The starting design was a 78-residue helical minibinder, modelled against the β-strands and adjoining loops of an acylphosphatase from Ustilaginomycotina.

Target sequence: MSSYLYFRVTGLVQGVLFRKSTLQQAHDLQLRGWVRNEPDGSVCGEAAGPTEHVQRLRDYLHIGPREARVDNVDVMFIKHHDISTSTLPIPFEIRS

Starting binder sequence: SERYRELVDEAVEDVYKILGEKEAKEKLKKAKTPEEKFEVLVDLMIEGKISPEEKKGRSFAEFFDRMSEAAKAAEAAQ

Predicted structure:
Amino acid sequence: MSSYLYFRVTGLVQGVLFRKSTLQQAHDLQLRGWVRNEPDGSVCGEAAGPTEHVQRLRDYLHIGPREARVDNVDVMFIKHHDISTSTLPIPFEIRS
Amino acid sequence: SERYRELVDEAVEDVYKILGEKEAKEKLKKAKTPEEKFEVLVDLMIEGKISPEEKKGRSFAEFFDRMSEAAKAAEAAQ
């Protein structure tokens, strides 16, 4: 069973290696997707893969790397049976 | 629930604005229930037809907000 995740993380989350740590987590979890800094100071992205692995990424986003302060994580988490038609990047990447 | 149906119907309207009426009608022609409509909308997101990376105005942002709230409403009903 696969899942899709859209996320938007707010707080002190830019300039603290948040994107790099998210990339490492997604890589370790073999998830496809991307993460990006937004002009409003948030970090957002999409991820897809095995449901348990997407859940682990979602849980990590509430913590972040050591220097981050995560104030809120707004998520759209959707269990989806088949993600084979996805166009999300493989491997997971940082976008600008 | 009625909230879930409303959110899904509003997200469908966003898709009409984003994809255009002809393509949206084709994608949704067989979806009758809110649940069937929601699945079509999820498929569009997974296929990249509707993406938060696209900066094509307010309809994209509203679509993702409505889908997020609909998913929460569906989960809360369990």
């Amino acid at each position: 069973m696969s899942s899709y995740l859209y996320f938007r993380v707010t707080g002190l989350v830019q300039g603290v290696l948040f994107r790099k740590s998210t990339l490492q987590q997604a890589h370790d979890l073999q998830l496809r997707g991307w993460v990006r800094n937004e002009p409003d100071g948030s970090v957002c992205g999409e991820a897809a893969g095995p449901t348990e692995h997407v859940q682990r990424l979602r849980d990590y986003l509430h913590i972040g790397p050591r220097e981050a302060r995560v104030d809120n994580v707004d998520v759209m988490f959707i269990k989806h049976h088949d993600i084979s038609t996805s166009t999300l990047p493989i491997p997971f990447e940082i976008r600008s | 629930s009625e909230r879930y149906r409303e959110l899904v119907d509003e997200a469908v309207e966003d898709v009409y604005k984003i994809l255009g009426e002809k393509e949206a009608k084709e994608k949704l022609k067989k979806a009758k229930t809110p649940e069937e409509k929601f699945e079509v909308l999820v498929d569009l997101m997974i296929e990249g037809k509707i993406s938060p990376e696209e900066k094509k105005g307010r309809s994209f942002a509203e679509f993702f907000d409505r889908m997020s709230e609909a998913a929460k409403a569906a989960e809360a009903a369990q």

The binder's third helix laid F38, V42, M45 and I46 across a patch formed by target Y4, M76, I78, H80 and I83, while its D43 hydrogen-bonded to target H80. In the following loop, binder P52 and E53 met target W34, and from the fourth helix F64, M67 and S68 converged on target M76. All structures and binding outcomes here were predicted by computer, not measured.

Round 1 tried F64R/S68Y. Binding-wise, the variant was predicted to be impaired. Binder F64 had rested on target Y6 and M76, and S68 had hydrogen-bonded to the backbone of target V75. The variant could not be placed reliably on the target, leaving the cause unclear, and the starting design remained the running best.

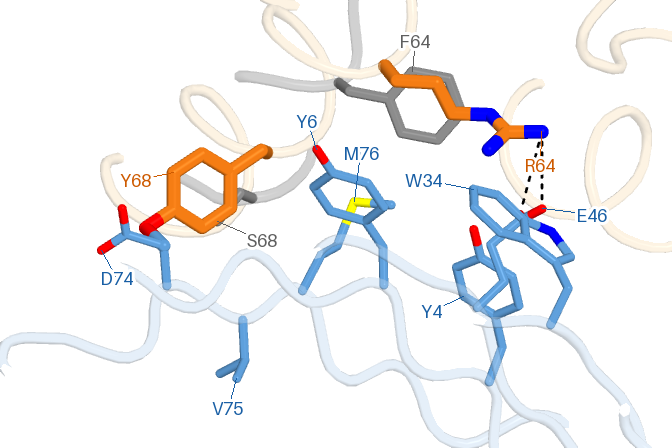
F64R/S68Y near target Y6, D74, V75 and M76, with old side chains gray, new ones orange and target residues blue. Each close-up shows one of several predicted models, with close polar atoms joined by dashes; the text follows the consensus of the predictions, so the two can differ.

Round 2 tried I46L/M67L, which the model saw as a loss for binding. Binder I46 had nestled among target Y4, H80, I83 and S86, while M67 touched target M76. Both mutations preserved hydrophobic character, yet no dependable complex emerged, and their effects could not be separated.

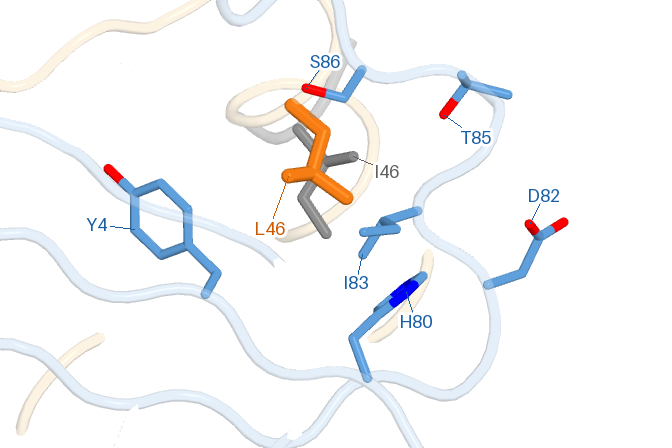
I46L beside target Y4, H80, I83 and S86.

In round 3, with E21L/E35D/I46L included, the binder was expected to track the running best closely. Binder positions 21 and 35 made no lasting contact with the target. L46 kept the isoleucine's neighbours and added a backbone hydrogen bond to target S86, while binder P52 left target W34. Leucine thus appeared tolerable at 46, but the variant was not kept.

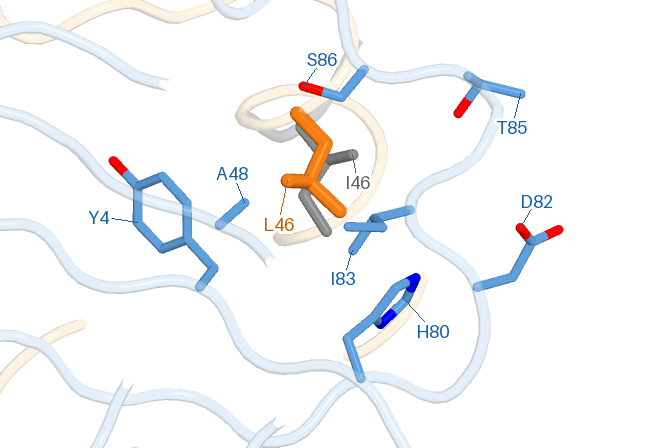
I46L among target Y4, A48, H80, I83 and S86.

Round 4 tried E39D/I46L, and predicted binding improved. Binder E39 had only grazed target H80, whereas the shorter aspartate settled against it. L46 again made the backbone hydrogen bond to target S86. Since I46L had brought no gain in other company, E39D or the pairing plausibly mattered. Both mutations entered the running best.

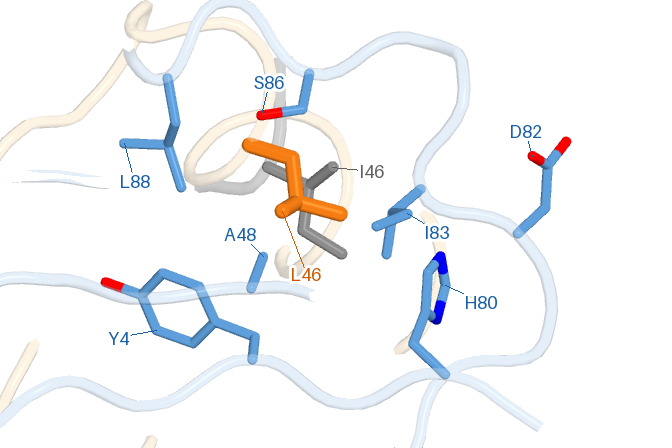
I46L with target Y4, H80, I83, S86 and L88.

Round 5 introduced M45L/K55N/M67Y, a loss for binding in the model's view. Binder M45 had spanned target Y4 and M76, but leucine reached only Y4. N55 gave up the lysine's salt bridge to target E38, and Y67 lost hold of target M76. The binder also shifted, bringing its P52 onto target M76 and its E53 onto target Y6, apparently without making up the deficit.

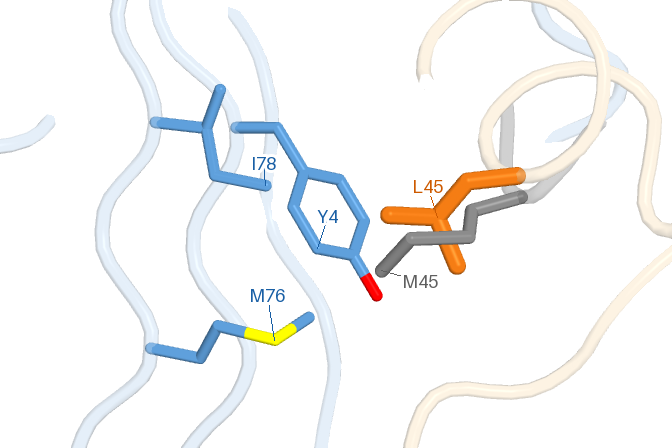
M45L next to target Y4, M76 and I78.

Carrying M45L/E53A/F64Y in round 6, the binder was predicted to perform about as well as the running best. Here L45 reached both target Y4 and M76, and Y64 stayed on M76. A53 surrendered salt bridges to target R36 and R95 but made a backbone hydrogen bond to R36, while binder E75 paired with target K79. Gains and losses may have cancelled, and nothing was carried forward.

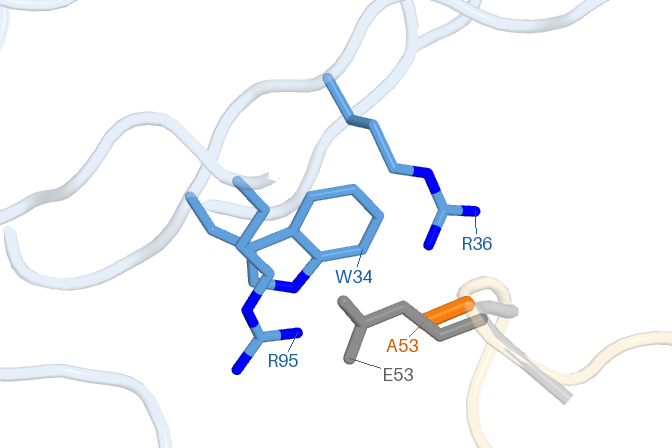
E53A facing target W34, R36 and R95.

Round 7 tried K55R/M67Y/A71G, and computed binding was severely impaired. The original binder residues had contacted target E38, M76 and I78, respectively. Glycine removes a methyl group and tends to weaken helices, which could have loosened the fourth helix, but there was no credible bound structure in which to check this.

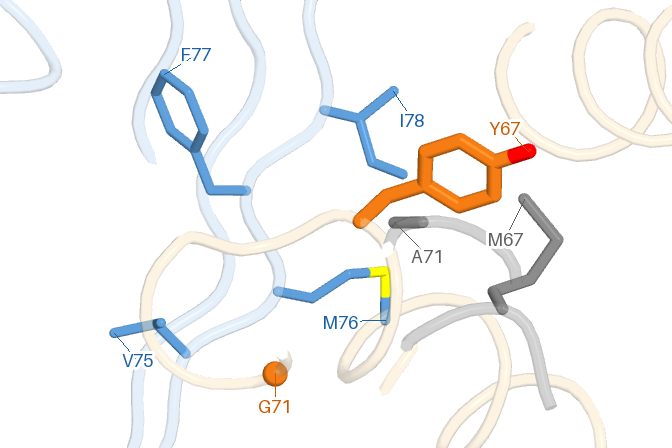
A71G and M67Y near target M76, F77 and I78, with the variant laid onto the earlier design's pose.

Round 8 brought D39E/S68Y, which registered as a large loss for predicted binding. The contacts did not explain it: binder E39 still touched target H80 and even hydrogen-bonded to it, while Y68 added target V75 to the serine's contact with M76. A longer list of contacts need not mean a better design.

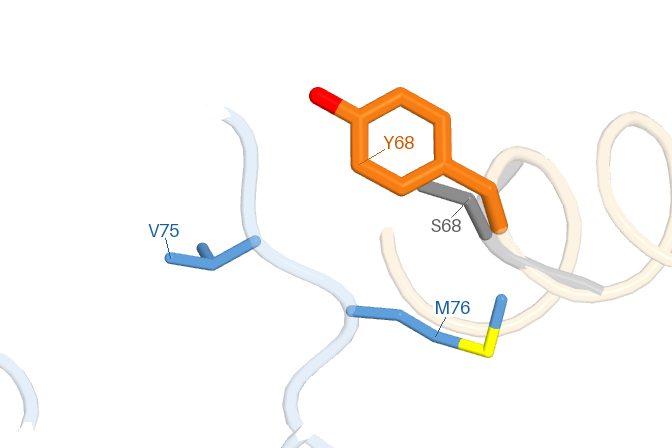
S68Y against target V75 and M76.

With D39T/L46M/K55V in round 9, the binder was expected to fall far short of the running best. The mutations altered the contact with target H80, replaced the leucine lodged by target Y4 and I83, and removed the charge paired with target E38. The variant's position on the target was uncertain, so no single change could be blamed.

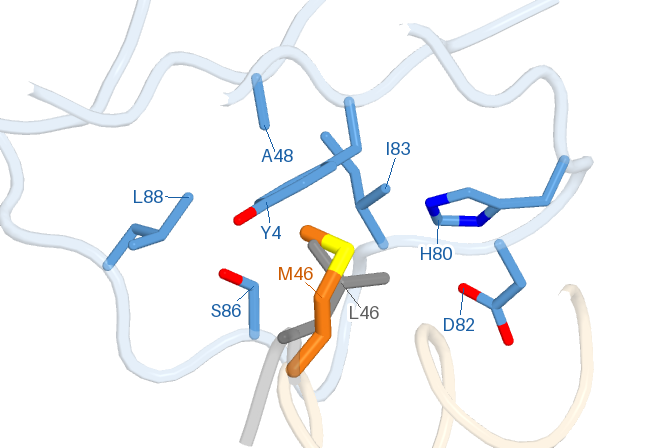
L46M amid target Y4, H80, I83 and L88.

Round 10 tested M45I/K55L. In terms of binding, the variant was predicted to be badly impaired, and it found no convincing placement. Isoleucine branches close to the backbone and may not have reproduced the reach of binder M45 across target Y4 and M76. Leucine at binder position 55 could not form the salt bridge to target E38.

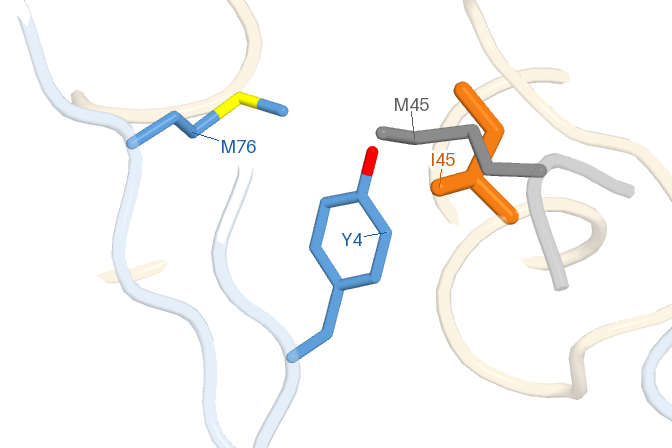
M45I beside target Y4 and M76.

Round 11 tried E53D/M67F, which the calculation counted as a loss for binding. Binder D53 retained the salt bridges to target R36 and R95, though it no longer packed against R36. F67 touched target I78 as well as M76, and binder F64 regained target Y6. These modest changes offered no clear reason for the decline.

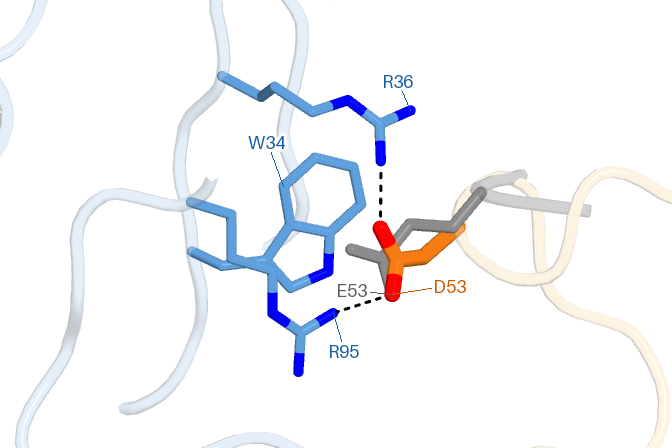
E53D with target W34, R36 and R95.

As long as it carried D43E/M45F/K55I, the binder of round 12 was predicted to underperform the running best by a wide margin. The mutations lengthened the side chain bonded to target H80, put a rigid ring where methionine had met target Y4 and M76, and again removed the charge at binder position 55. Any of these might have contributed, as the complex was too uncertain to interpret.

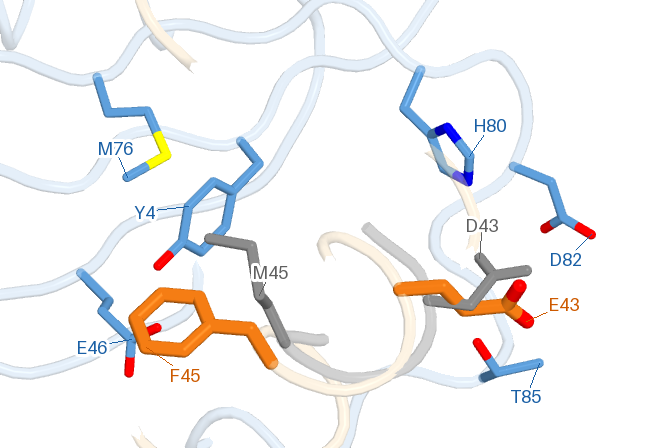
M45F and D43E near target Y4, M76 and H80, with the variant superimposed on the earlier design's pose.

Round 13 tried E10K/L41M/F64K, and modelled binding was greatly improved. Binder F64 had lain on target M76, whereas K64 lay along both Y6 and M76 and formed a salt bridge with target D74. Lysine can suit the edge of a hydrophobic patch, because its carbon chain packs while its tip reaches a nearby acid. Elsewhere, binder F60 met target Y6 and M67 met target I78, although binder D65 came near the like charge of target D74.

Binder positions 10 and 41 had no persistent target contact, so F64K was the likeliest contributor, but it was not isolated. Arginine at 64 had fared poorly alongside S68Y, so a positive charge there was no guarantee. All three mutations joined the running best.

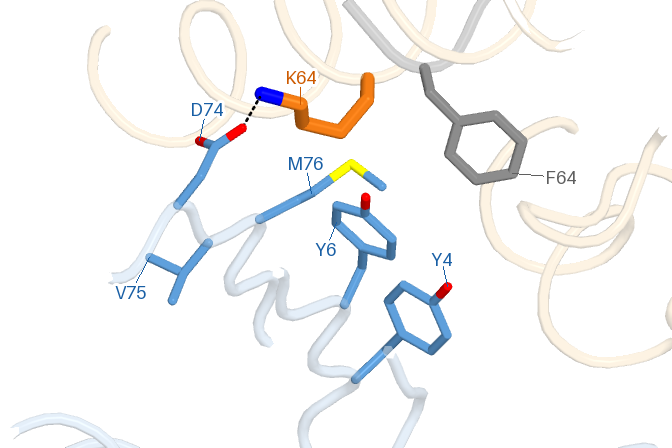
F64K among target Y6, D74, V75 and M76.

Round 14 introduced E53D/F60H, and as the model saw it, this was a large gain for binding. Binder residue 53 left target W34, R36 and R95 for a salt bridge with target R8, despite the nearby negative charge of target E38. H60 gave up the phenylalanine's contact with target Y6. Binder E54 also paired with target R8, P52 moved from target W34 and E46 to M76, and binder E47 gained target T85.

The loop seemed to have found a more favorable set of partners. E53D had caused no such move in round 11, so the change probably depended on H60 or on the mutations adopted in between. This variant became the running best.

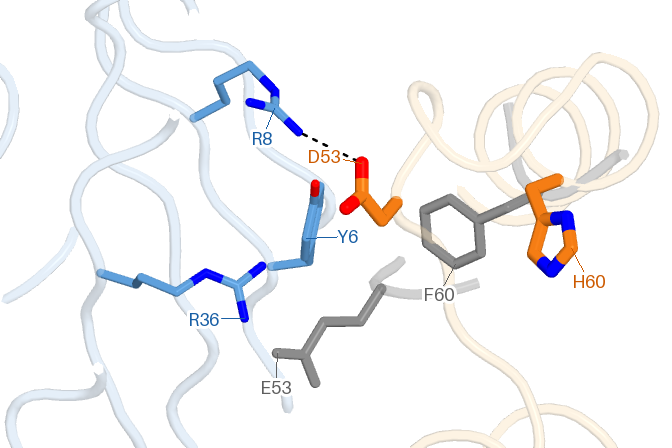
E53D/F60H near target Y6, R8 and R36, with the old binder laid onto the new pose.

Given L46F/E47R/D53E in round 15, the binder was expected to trail far behind the running best, and no trustworthy arrangement was found. Phenylalanine may have been too bulky for the leucine's place by target Y4 and I83. However, the variant also reversed a charge beside target T85 and lengthened the acid paired with target R8.

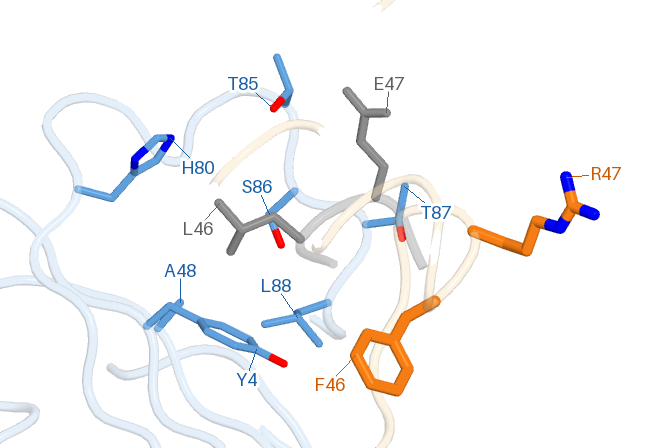
L46F and E47R near target Y4, T85, S86 and T87, with the variant overlaid on the earlier design's pose.

Round 16 tested V42W/K64L, and predicted binding was sharply impaired. Binder V42 had fitted against target I78 and H80, where tryptophan might not have had room, and leucine could not maintain the salt bridge from binder K64 to target D74. Without a reliable bound structure, both explanations remained inferences.

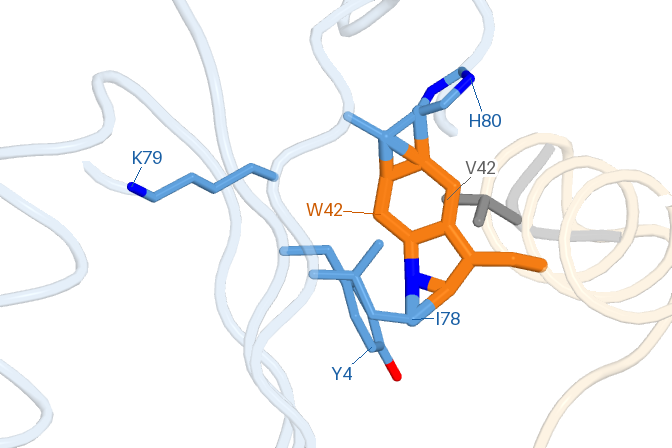
V42W beside target Y4, I78, K79 and H80.

Round 17 tried D39P/L46D, by the model's reckoning a heavy loss for binding, with no well-defined complex. Binder D39 had leaned on target H80 and H81, and proline could have distorted its helix. Aspartate at binder position 46 would have pressed a charge against target Y4 and I83, probably at a cost in lost hydration.

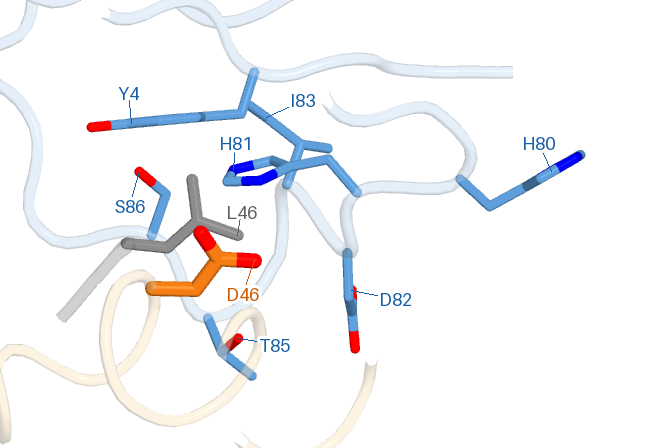
L46D among target Y4, H80, D82 and I83.

With E47L/K55A in round 18, the binder was predicted to underperform the running best. L47 kept the backbone hydrogen bond to target T87 but lost contact with T85. Binder K55 had by now been lying against target R8 and pairing with target D40, whereas alanine scarcely reached R8 and had no charge to offer. Renewed contact between binder K64 and target M76 apparently did not compensate.

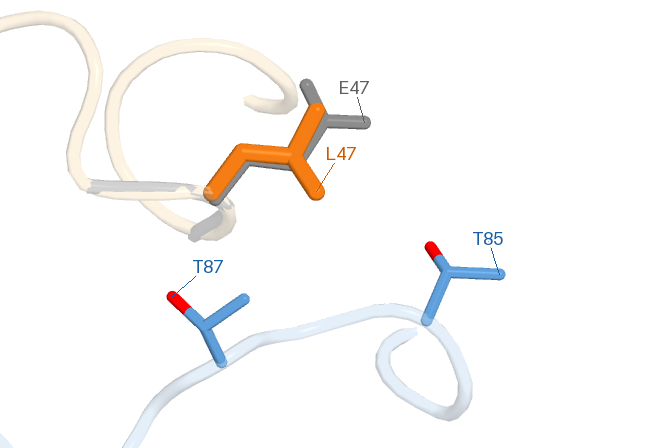
E47L next to target T85 and T87.

The best design overall was therefore that of round 14, which carried E10K/E39D/L41M/I46L/E53D/F60H/F64K. Its interface was modelled with confidence, and its predicted binding was far better than that of the starting design.

Final binder sequence: SERYRELVDKAVEDVYKILGEKEAKEKLKKAKTPEEKFDVMVDLMLEGKISPDEKKGRSHAEFKDRMSEAAKAAEAAQ

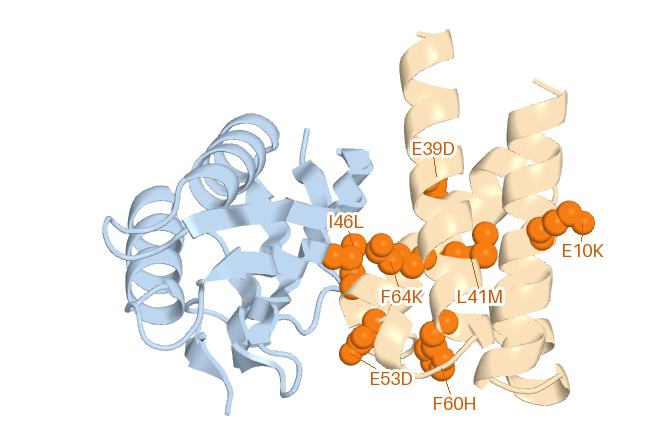
The whole final complex, with the target pale blue, the binder pale orange and side chains that differ from the start as orange spheres.

The predictions favored a centre of moderately sized hydrophobic side chains: binder F38 and V42 on target I78, M45 across target Y4 and M76, L46 against target Y4 and I83, and P52 on target Y6 and M76. Backbone hydrogen bonds tied binder residues 46 and 47 to the target loop at S86 and T87. Short acids at binder positions 39 and 43 met target H80, and the small S68 sat beside target M76.

Around that centre they favored complementary charges, with binder D53 and E54 facing target R8, K55 facing target D40, K64 facing target D74, and E75 facing target K79. Every variant that replaced binder K55 was predicted to bind less well. The same held for large aromatics introduced at binder positions 42, 45, 46, 67 or 68, a charge at 46, and proline or glycine in the contacting helices. Because each came with other mutations, these were patterns to avoid rather than individually established causes.